# An antibody Fv against a TfoX-domain protein, variant by variant

The starting design is an antibody Fv that sits across the strands and loops of a TfoX N-terminal domain-containing protein from Euryarchaeota. Nothing here is measured: every structure and every effect on binding is predicted.

Target sequence: MPFYTETESQQVREKFEEIVLPWPEVTKKKMFGSPTYSARGTIFAMLVNGGIILSQLDEAQKAALLSGTDAEYFVAHGRVIKKWVLIRIQDTGEVERFIPFIEASYHRAMK

Starting design: VH: QVKLVQSGAEVKKPGASVKVSCKASGYIFTDYLTAWVRQAPGQGLEWIGEIILFIDFENYAQKFQGRATMTADTSTSTVYMELSSLRSEDTAVYYCARGGEGFFGPLVWGQGTTVTVSS VL: DIQMTQSPSSLSASVGDRVTITCQASQDISKYLNWYQQKPGKAPKLLIYYADKLQSGVPSRFSGSGSGTDYTFTISSLQPEDIATYYCQQIHGQTITFGGGTKVEIK

In silico complex, binder last:
């Protein structure tokens, strides 16, 4: 039942962290077994097997992801978390594709 | 030790509002779901809503949309549930409860708060 | 909303009897179903989660099973301390609903 395992997602986690941990005021903790990233105490991303959750996107940014990619609202045990958009990441190369959205979530957390 | 302590009993008139508090201790309050459930005398359990602060998530039963509002004070680890436009059928024991790990339903329950609505 | 139909509304059984309670959901809830025990004057207590998982500290005479829309709660050998009302609860989807409850009594 964990959303994240190192055996499946370690390489994506390492690539993601290479990008975001140097950013100002980023902190990391585990929540529900998942690596979770905050800026100034506001969560902007969480890693799960198969992807990255972005938690600070505005409505236009969510619409762009949901209509233009295979992203979807995150579903946890049947509950749709509409603030959270799950972007699908199969390998480390795909992380860079979504940097503009990862940055957008971070910048909104910094506000 | 995980514990939820609720505010004391309330007596209200129809049309008034009530605000029940639920003080959490023994865990990181913002990391868990807090649910509100009520039980009218001699009746079953009725879910009102739930809140998870760290993801800015709240969800209400359709029956309570527009009447129930959950808020929190993170400095005191307290969740509040306010119910407006009270009617006699709102007379019940109101429980807060913390979910288990993840989004599983209520695991740890408060002691309950009796709200009596009488004309 | 997902409606939960719990049966029976009450039952009476002897100590040592096998007791079975059912809940039927109006749609597939994918085992996102809990069972609670409530004794008079007390808050409910979680017994079973995810349809068939026993909560820590709960006696093994309690069990759950089921999938899809149909779920069953069983007390394998009823004890005097099991006098209570039992509720199912679905946690699938946007709304959370309880079954109507089953009051269990000793003959």
């Amino acid at each position: 039942m964990p959303f994240y395992t190192e055996t499946e997602s370690q390489q994506v986690r390492e690539k993601f962290e290479e990008i975001v941990l140097p950013w100002p005021e980023v902190t990391k903790k585990k929540m529900f077994g998942s690596p979770t990233y905050s800026a100034r105490g506001t969560i902007f991303a969480m890693l799960v097997n198969g992807g990255i959750i972005l938690s600070q996107l505005d409505e236009a940014q969510k619409a762009a992801l949901l209509s233009g990619t295979d992203a979807e609202y995150f579903v946890a045990h049947g509950r749709v978390i509409k603030k959270w958009v799950l972007i699908r990441i199969q390998d480390t190369g795909e992380v860079e594709r979504f940097i503009p959205f990862i940055e957008a979530s971070y910048h909104r957390a910094m506000k | 030790q995980v514990k939820l302590v609720q505010s004391g009993a309330e007596v209200k008139k129809p049309g008034a509002s009530v605000k029940v508090s639920c003080k959490a201790s023994g865990y990181i309050f913002t990391d868990y779901l807090t649910a509100w459930v009520r039980q009218a005398p001699g009746q079953g359990l009725e879910w009102i809503g739930e809140i998870i602060l760290f993801i800015d998530f709240e969800n209400y039963a359709q029956k309570f949309q527009g009447r129930a509002t959950m808020t929190a004070d993170t400095s005191t680890s307290t969740v509040y549930m306010e119910l407006s436009s009270l009617r006699s059928e709102d007379t019940a024991v109101y429980y807060c409860a913390r979910g288990g790990e993840g989004f599983f339903g209520p695991l740890v329950w408060g002691q309950g708060t009796t709200v009596t609505v009488s004309s | 909303d997902i409606q939960m139909t719990q049966s029976p509304s009450s039952l009476s059984a002897s100590v040592g009897d096998r007791v079975t309670i059912t809940c039927q959901a109006s749609q597939d809830i994918s085992k996102y179903l809990n069972w609670y025990q409530q004794k008079p004057g007390k808050a409910p207590k979680l017994l079973i989660y995810y349809a068939d998982k026993l909560q820590s500290g709960v006696p093994s005479r309690f069990s759950g099973s089921g999938s899809g829309t149909d779920y069953t709660f069983t007390i394998s050998s009823l004890q005097p301390e099991d006098i209570a009302t039992y509720y199912c609860q679905q946690i699938h989807g946007q709304t959370i609903t309880f079954g109507g409850g089953t009051k269990v009594e000793i003959k």

Numbering is sequential along each chain rather than by an antibody scheme. Binder residues carry VH or VL, and all others belong to the target.

CDR-H2 covers a hydrophobic patch, with VH Phe54 against Met31, Phe32, Ile43 and Trp84, and VH Ile55 against Ile81 and Trp84. Nearby, VH Asp31 forms a salt bridge with Lys29. Along the target loop from Ala76 to Trp84, VH Glu50 pairs with Arg79, VH Phe57 lies on Arg79 and Ile81, and VH Phe103, VH Phe104 and VL Tyr32 gather around His77. Each variant is compared with its parent, the best design so far.

## CDR-L3 and Arg79

Computationally, the variant carrying VL isoleucine 91 to aspartate and VL isoleucine 96 to threonine binds more favorably than the starting design, and it becomes the parent. Both isoleucines only graze Arg79. VL Asp91 forms a salt bridge with it, while VL Thr96 makes no lasting contact. Another carboxylate beside the positive arginine is a plausible source of the gain, although the replacements are not tested separately.

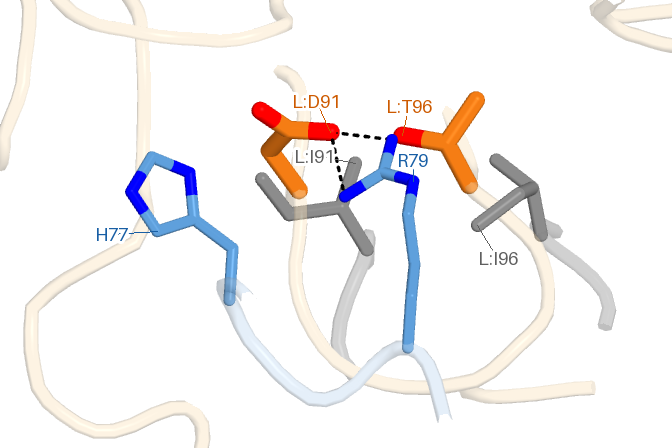
VL isoleucine 91 to aspartate and isoleucine 96 to threonine beside His77 and Arg79, with old side chains gray, new ones orange and target residues blue. Throughout, dashed lines are the polar contacts of just the one model drawn; some don't hold up in repeat predictions, and the text doesn't count them.

## The hydrophobic patch and CDR-H3

The predicted consequence of VH phenylalanine 54 to leucine with VL glycine 93 to histidine is weakened binding, so the parent stays. In the parent, the ring covers the hydrophobic patch and the glycine makes a backbone hydrogen bond with His77. The variant cannot be placed reliably on the target, which leaves its contacts, and the blame, unresolved.

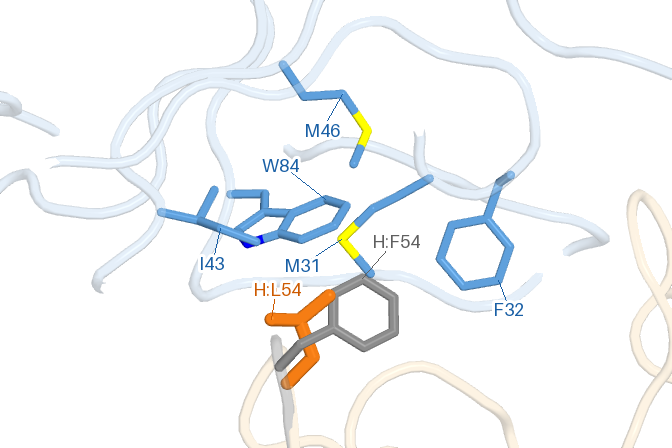
VH phenylalanine 54 to leucine, with target Met31, Phe32, Ile43 and Trp84.

Changing VH glycine 99 to serine would probably compromise binding, and the replacement is dropped. The glycine has no stable contact with the target and the variant has no dependable bound structure, so contacts do not explain this. Glycine permits unusual backbone angles and tight spaces, and CDR-H3 may need that here.

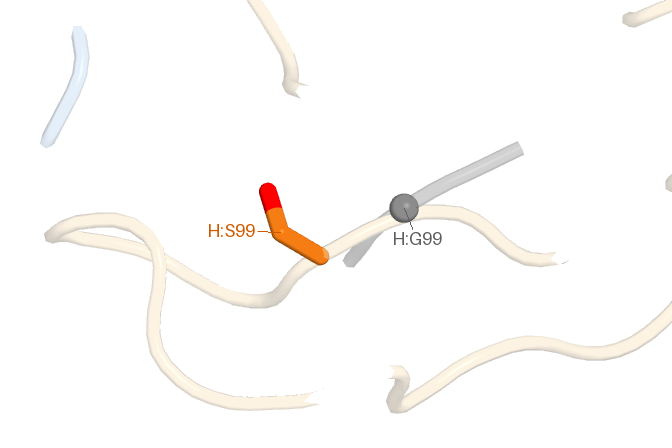
VH glycine 99 to serine, with no target residue near enough to draw.

With VH phenylalanine 54 to valine and VH glycine 102 to asparagine, predicted binding goes up, and both are carried forward. Valine keeps Met31 and Ile43 but gives up Phe32 and Trp84. The asparagine brushes Phe32 and Gly33 as well as His77, and in later parents it hydrogen-bonds to the Gly33 backbone. The large ring seems dispensable in this setting, but either replacement could supply the gain.

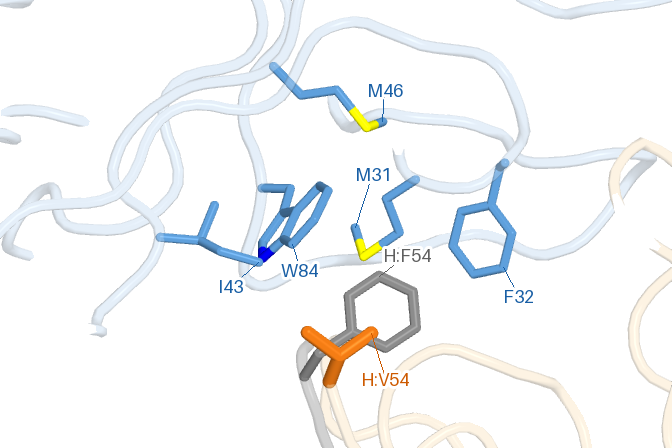
VH phenylalanine 54 to valine, with target Met31, Phe32, Ile43 and Trp84.

## Around His77

Combining VH phenylalanine 104 to leucine with VL glutamine 94 to lysine appears detrimental to modelled binding, and neither is kept. In this parent, VH Phe104 nestles among Phe3, Phe32, Ala76, His77 and Arg79, whereas leucine only skims His77. The lysine loses the glutamine's hydrogen bond to the Val80 backbone and just reaches Gly78. Both losses may count, and a broad, flat ring probably spans these separate target segments better than leucine can.

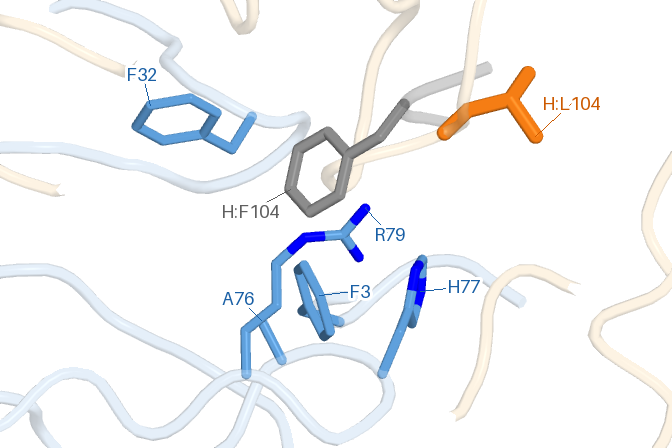
VH phenylalanine 104 to leucine among target Phe3, Phe32, Ala76, His77 and Arg79.

Computationally, the variant carrying VH phenylalanine 57 to proline and VL glycine 93 to alanine binds far less favorably than the parent, which stands. Proline abandons the packing on Arg79 and Ile81. In CDR-L3, the hydrogen bonds from VL Gly93 to His77 and VL Gln94 to Val80 disappear, while VL His92 gains a backbone bond with Gly78. Both replacements restrict the backbone, so altered loop shapes may compound the loss of the ring.

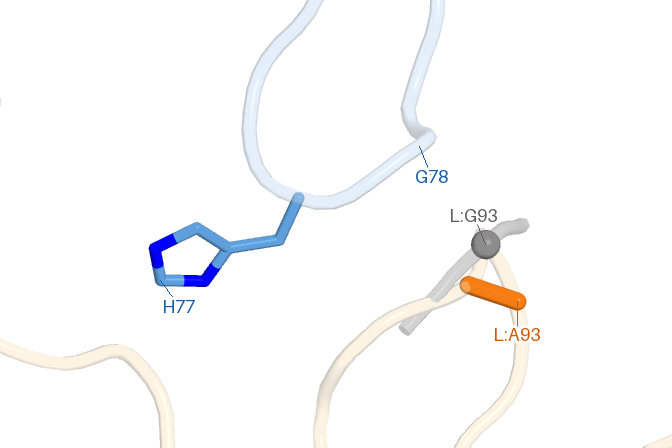
VL glycine 93 to alanine beside target His77 and Gly78.

The expected consequence of VL histidine 92 to threonine is preserved binding, and the parent is retained. Either side chain lightly touches His77 and Gly78, with threonine also brushing Arg79. The hydrogen bonds from VL Gly93 and VL Gln94 vanish again, now without evident cost. Their loss alone is therefore unlikely to explain the previous variant's large drop.

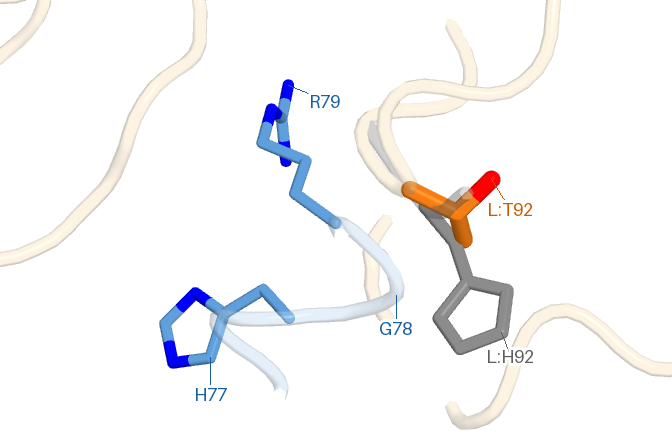
VL histidine 92 to threonine beside target His77, Gly78 and Arg79.

## From Lys29 to Gly33

Changing VH aspartate 31 to phenylalanine would be expected to compromise binding, so the aspartate stays. The ring rests on Met31 and Ile43, but the salt bridge with Lys29 is gone, as is the VL Gln94 bond to Val80. Added hydrophobic contact apparently does not repay the lost polar interactions.

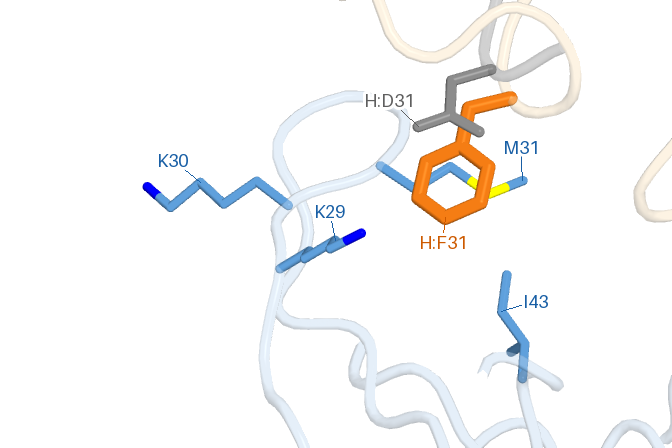
VH aspartate 31 to phenylalanine, with target Lys29, Met31 and Ile43.

With VH isoleucine 55 to leucine, computed binding goes up, making this variant the parent. Leucine retains Ile81 and Trp84 and also reaches Phe32. The side chains are the same size and differ in where they branch, which suggests a matter of shape or backbone preference.

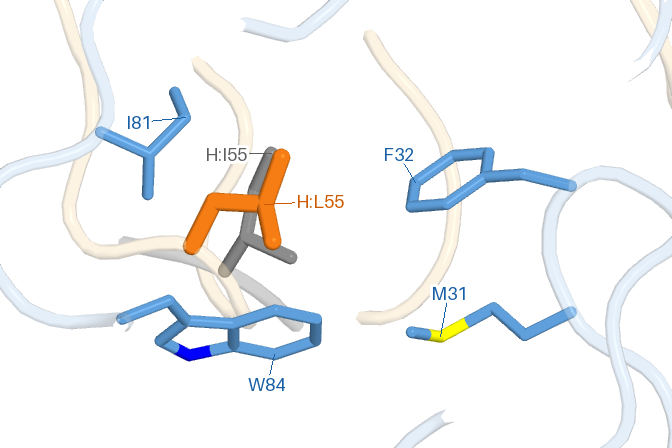
VH isoleucine 55 to leucine, with target Phe32, Ile81 and Trp84.

Pairing VH isoleucine 52 to phenylalanine with VH glutamate 101 to aspartate appears detrimental to predicted binding, and the pair is discarded. The new ring presses on Met31 and Phe32, where isoleucine only grazes Phe32 and Arg79. The shorter acid remains at the fringe of Phe32. Meanwhile VH Leu55 loses Phe32 and VH Phe104 loses Phe3, so the ring may win its contacts by displacing its neighbors.

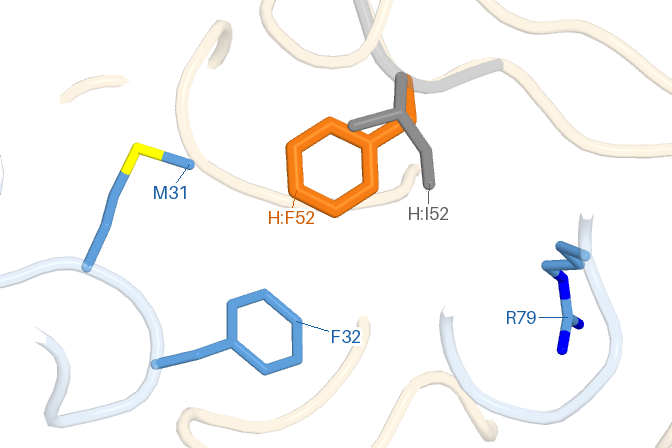
VH isoleucine 52 to phenylalanine, with target Met31, Phe32 and Arg79.

Computationally, the variant carrying VH glutamate 101 to aspartate and VL glutamine 94 to lysine binds comparably to the parent, which remains in place. VH Asp101 turns glancing contacts with Phe32 and Gly33 into backbone hydrogen bonds, while VL Lys94 again forfeits the bond to Val80. These effects may cancel or may both be small. The result hints, without proof, that VH Leu104 and VH Phe52 are the costly members of the earlier pairs.

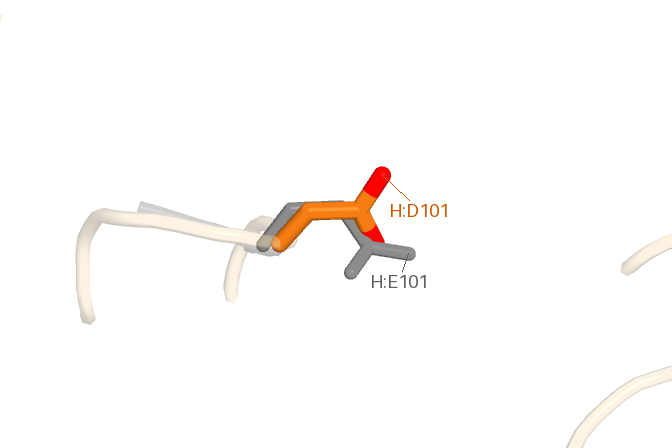
VH glutamate 101 to aspartate, with no target residue drawn.

## CDR-H1 and CDR-H2

The predicted consequence of VH glutamate 50 to phenylalanine is greatly weakened binding, and the glutamate is kept. It forms a salt bridge with Arg79 in the parent, while the variant yields no trustworthy bound arrangement. The likely trouble is that a bulky, uncharged ring takes the place of one of the arginine's charge partners.

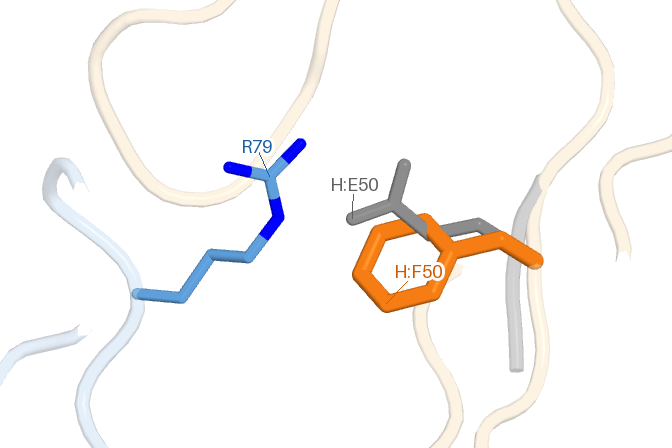
VH glutamate 50 to phenylalanine, laid onto the parent's pose beside target Arg79.

Changing VH aspartate 31 to histidine and VH leucine 33 to tryptophan would probably compromise binding, and the parent is unchanged. Histidine keeps Met31 but offers Lys29 a hydrogen bond in place of a salt bridge. Tryptophan lacks even leucine's faint touch on Arg79. CDR-H3 also shifts: VH Phe103 takes over Phe3 and Phe32 from VH Phe104, and VH Asn102 loses its bond to Gly33. The lost charge pair, the rearrangement or both could be responsible.

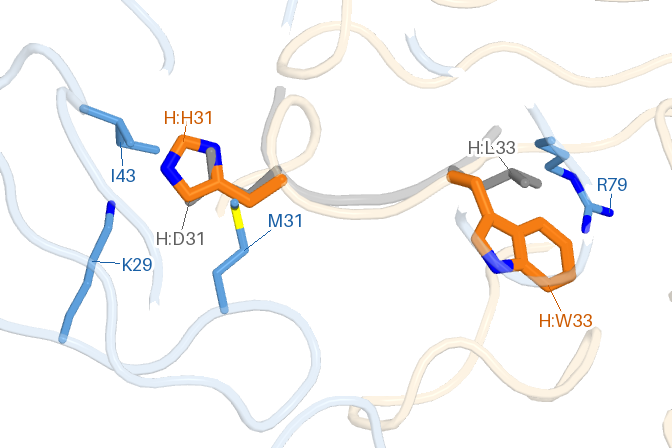
VH aspartate 31 to histidine and leucine 33 to tryptophan, with target Lys29, Met31, Ile43 and Arg79.

With VH leucine 55 to alanine, predicted binding goes up, and alanine passes into the new parent. It lets go of Phe32 but still meets Ile81 and Trp84, and the backbone of VH Val54 gains a hydrogen bond to Lys83. Reaching Phe32 is thus not required here. Leucine and alanine both lack isoleucine's branch next to the backbone, which may let the loop settle, and the smaller residue may allow a closer approach.

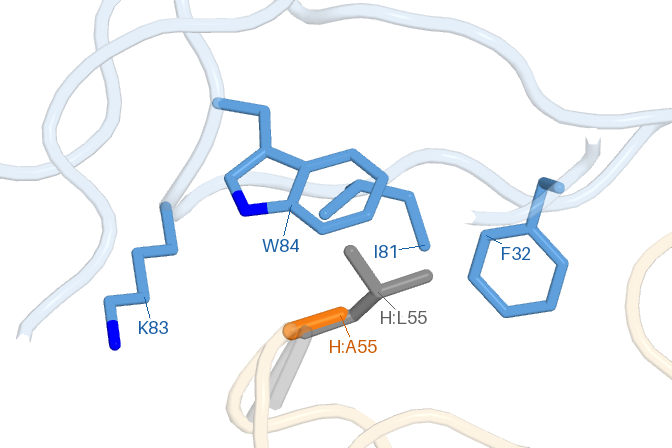
VH leucine 55 to alanine, with target Phe32, Ile81, Lys83 and Trp84.

## Aromatic side chains around Arg79

Combining VH glutamate 50 to tryptophan with VH phenylalanine 57 to glutamine appears severely detrimental to modelled binding, and neither is adopted. Tryptophan lies against Arg79 but cannot balance its charge. Glutamine trades packing on Arg79 and Ile81 for hydrogen bonds to the backbone of Val80 and Lys82. Although VH Val54 gains Trp84, CDR-H2 loses further contacts with Ile81 and Lys83. The new interactions seem poor substitutes for the acid and the ring.

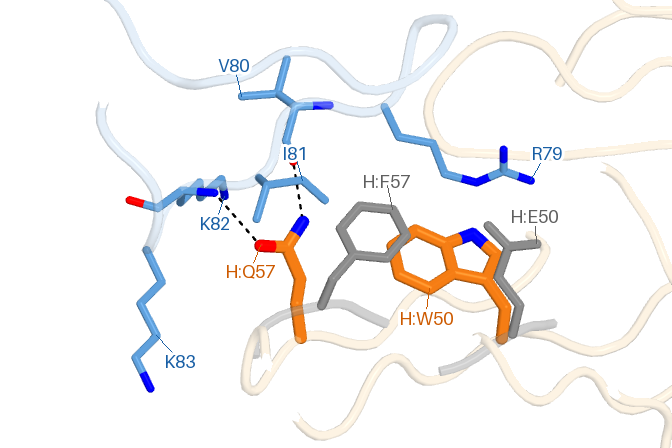
VH glutamate 50 to tryptophan and phenylalanine 57 to glutamine, with target Arg79 through Lys83.

Computationally, the variant carrying VH phenylalanine 104 to tyrosine binds less favorably than the parent and is set aside. Tyrosine keeps Phe32, Ala76, His77 and Arg79 but loses Phe3, and VH Asn102 no longer bonds to Gly33. Since only a hydroxyl is added, this site probably has little tolerance for extra length or polarity.

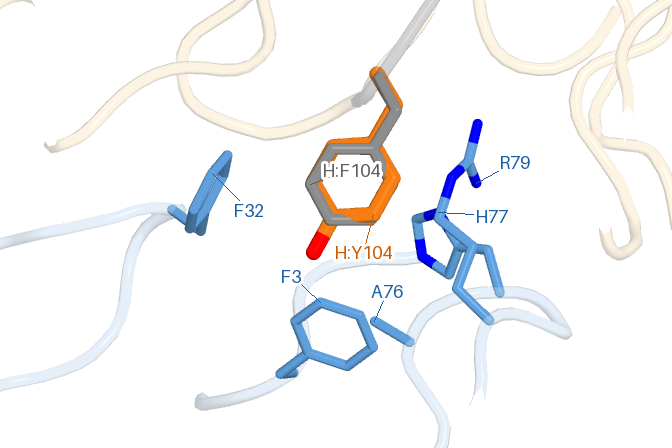
VH phenylalanine 104 to tyrosine among target Phe3, Phe32, Ala76, His77 and Arg79.

The computed consequence of VH leucine 33 to isoleucine with VH phenylalanine 57 to tyrosine is preserved binding, so the parent stays. Isoleucine firms up a light contact with Phe32, and tyrosine adds Val80 to Arg79 and Ile81. The hydrogen bonds from VH Asn102 and VL Gln94 are lost, perhaps offsetting these gains. In this pairing, at least, a ring hydroxyl seems tolerated.

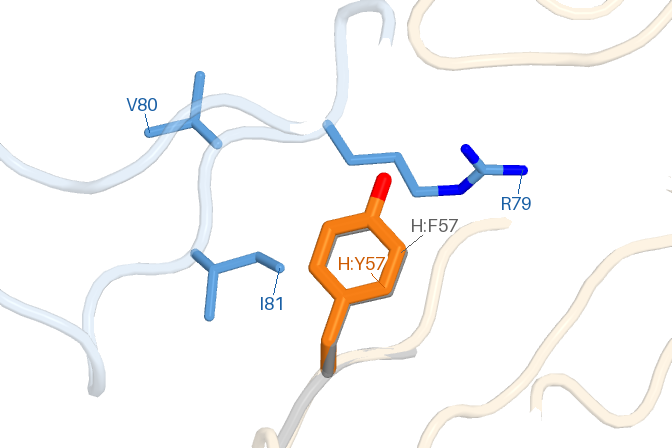
VH phenylalanine 57 to tyrosine, with target Arg79, Val80 and Ile81.

## The interface as a whole

The best design carries VH Val54, VH Ala55, VH Asn102, VL Asp91 and VL Thr96. It is predicted to bind far better than the starting design, and its interface is modelled with confidence.

Final design: VH: QVKLVQSGAEVKKPGASVKVSCKASGYIFTDYLTAWVRQAPGQGLEWIGEIILVADFENYAQKFQGRATMTADTSTSTVYMELSSLRSEDTAVYYCARGGENFFGPLVWGQGTTVTVSS VL: DIQMTQSPSSLSASVGDRVTITCQASQDISKYLNWYQQKPGKAPKLLIYYADKLQSGVPSRFSGSGSGTDYTFTISSLQPEDIATYYCQQDHGQTTTFGGGTKVEIK

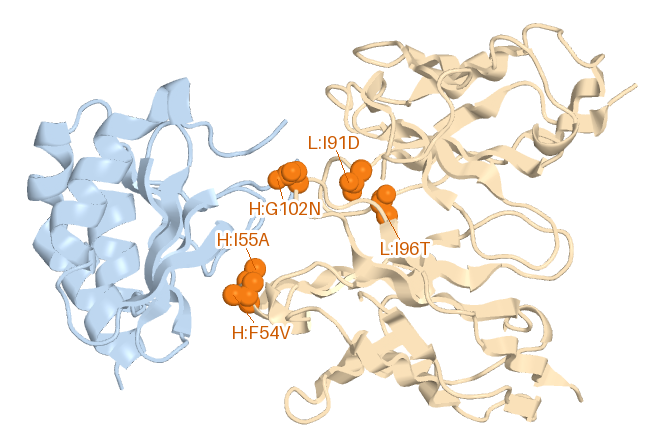
The final complex, with the target pale blue, the binder pale orange and side chains that differ from the start as orange spheres.

The predictions favor a binder that answers the target's positive charges with acids: VH Glu50 and VL Asp91 at Arg79, and VH Asp31 at Lys29. They favor phenylalanine at VH 104, linking Phe3 and Phe32 to the His77 loop, and an aromatic ring at VH 57 over Arg79 and Ile81. On the hydrophobic patch they favor compact side chains, alanine at VH 55 and valine at VH 54, the latter tested only alongside asparagine at VH 102.

They argue against trading the VH acids for rings, altering VH Phe104 or giving VH Gly99 a side chain. Less certainly, because the evidence comes from paired replacements, they discourage bulky aromatics at VH 33 and VH 52 and the replacement of VL Gly93. Individual hydrogen bonds from CDR-L3 look more negotiable than the salt bridges and aromatic packing around Arg79.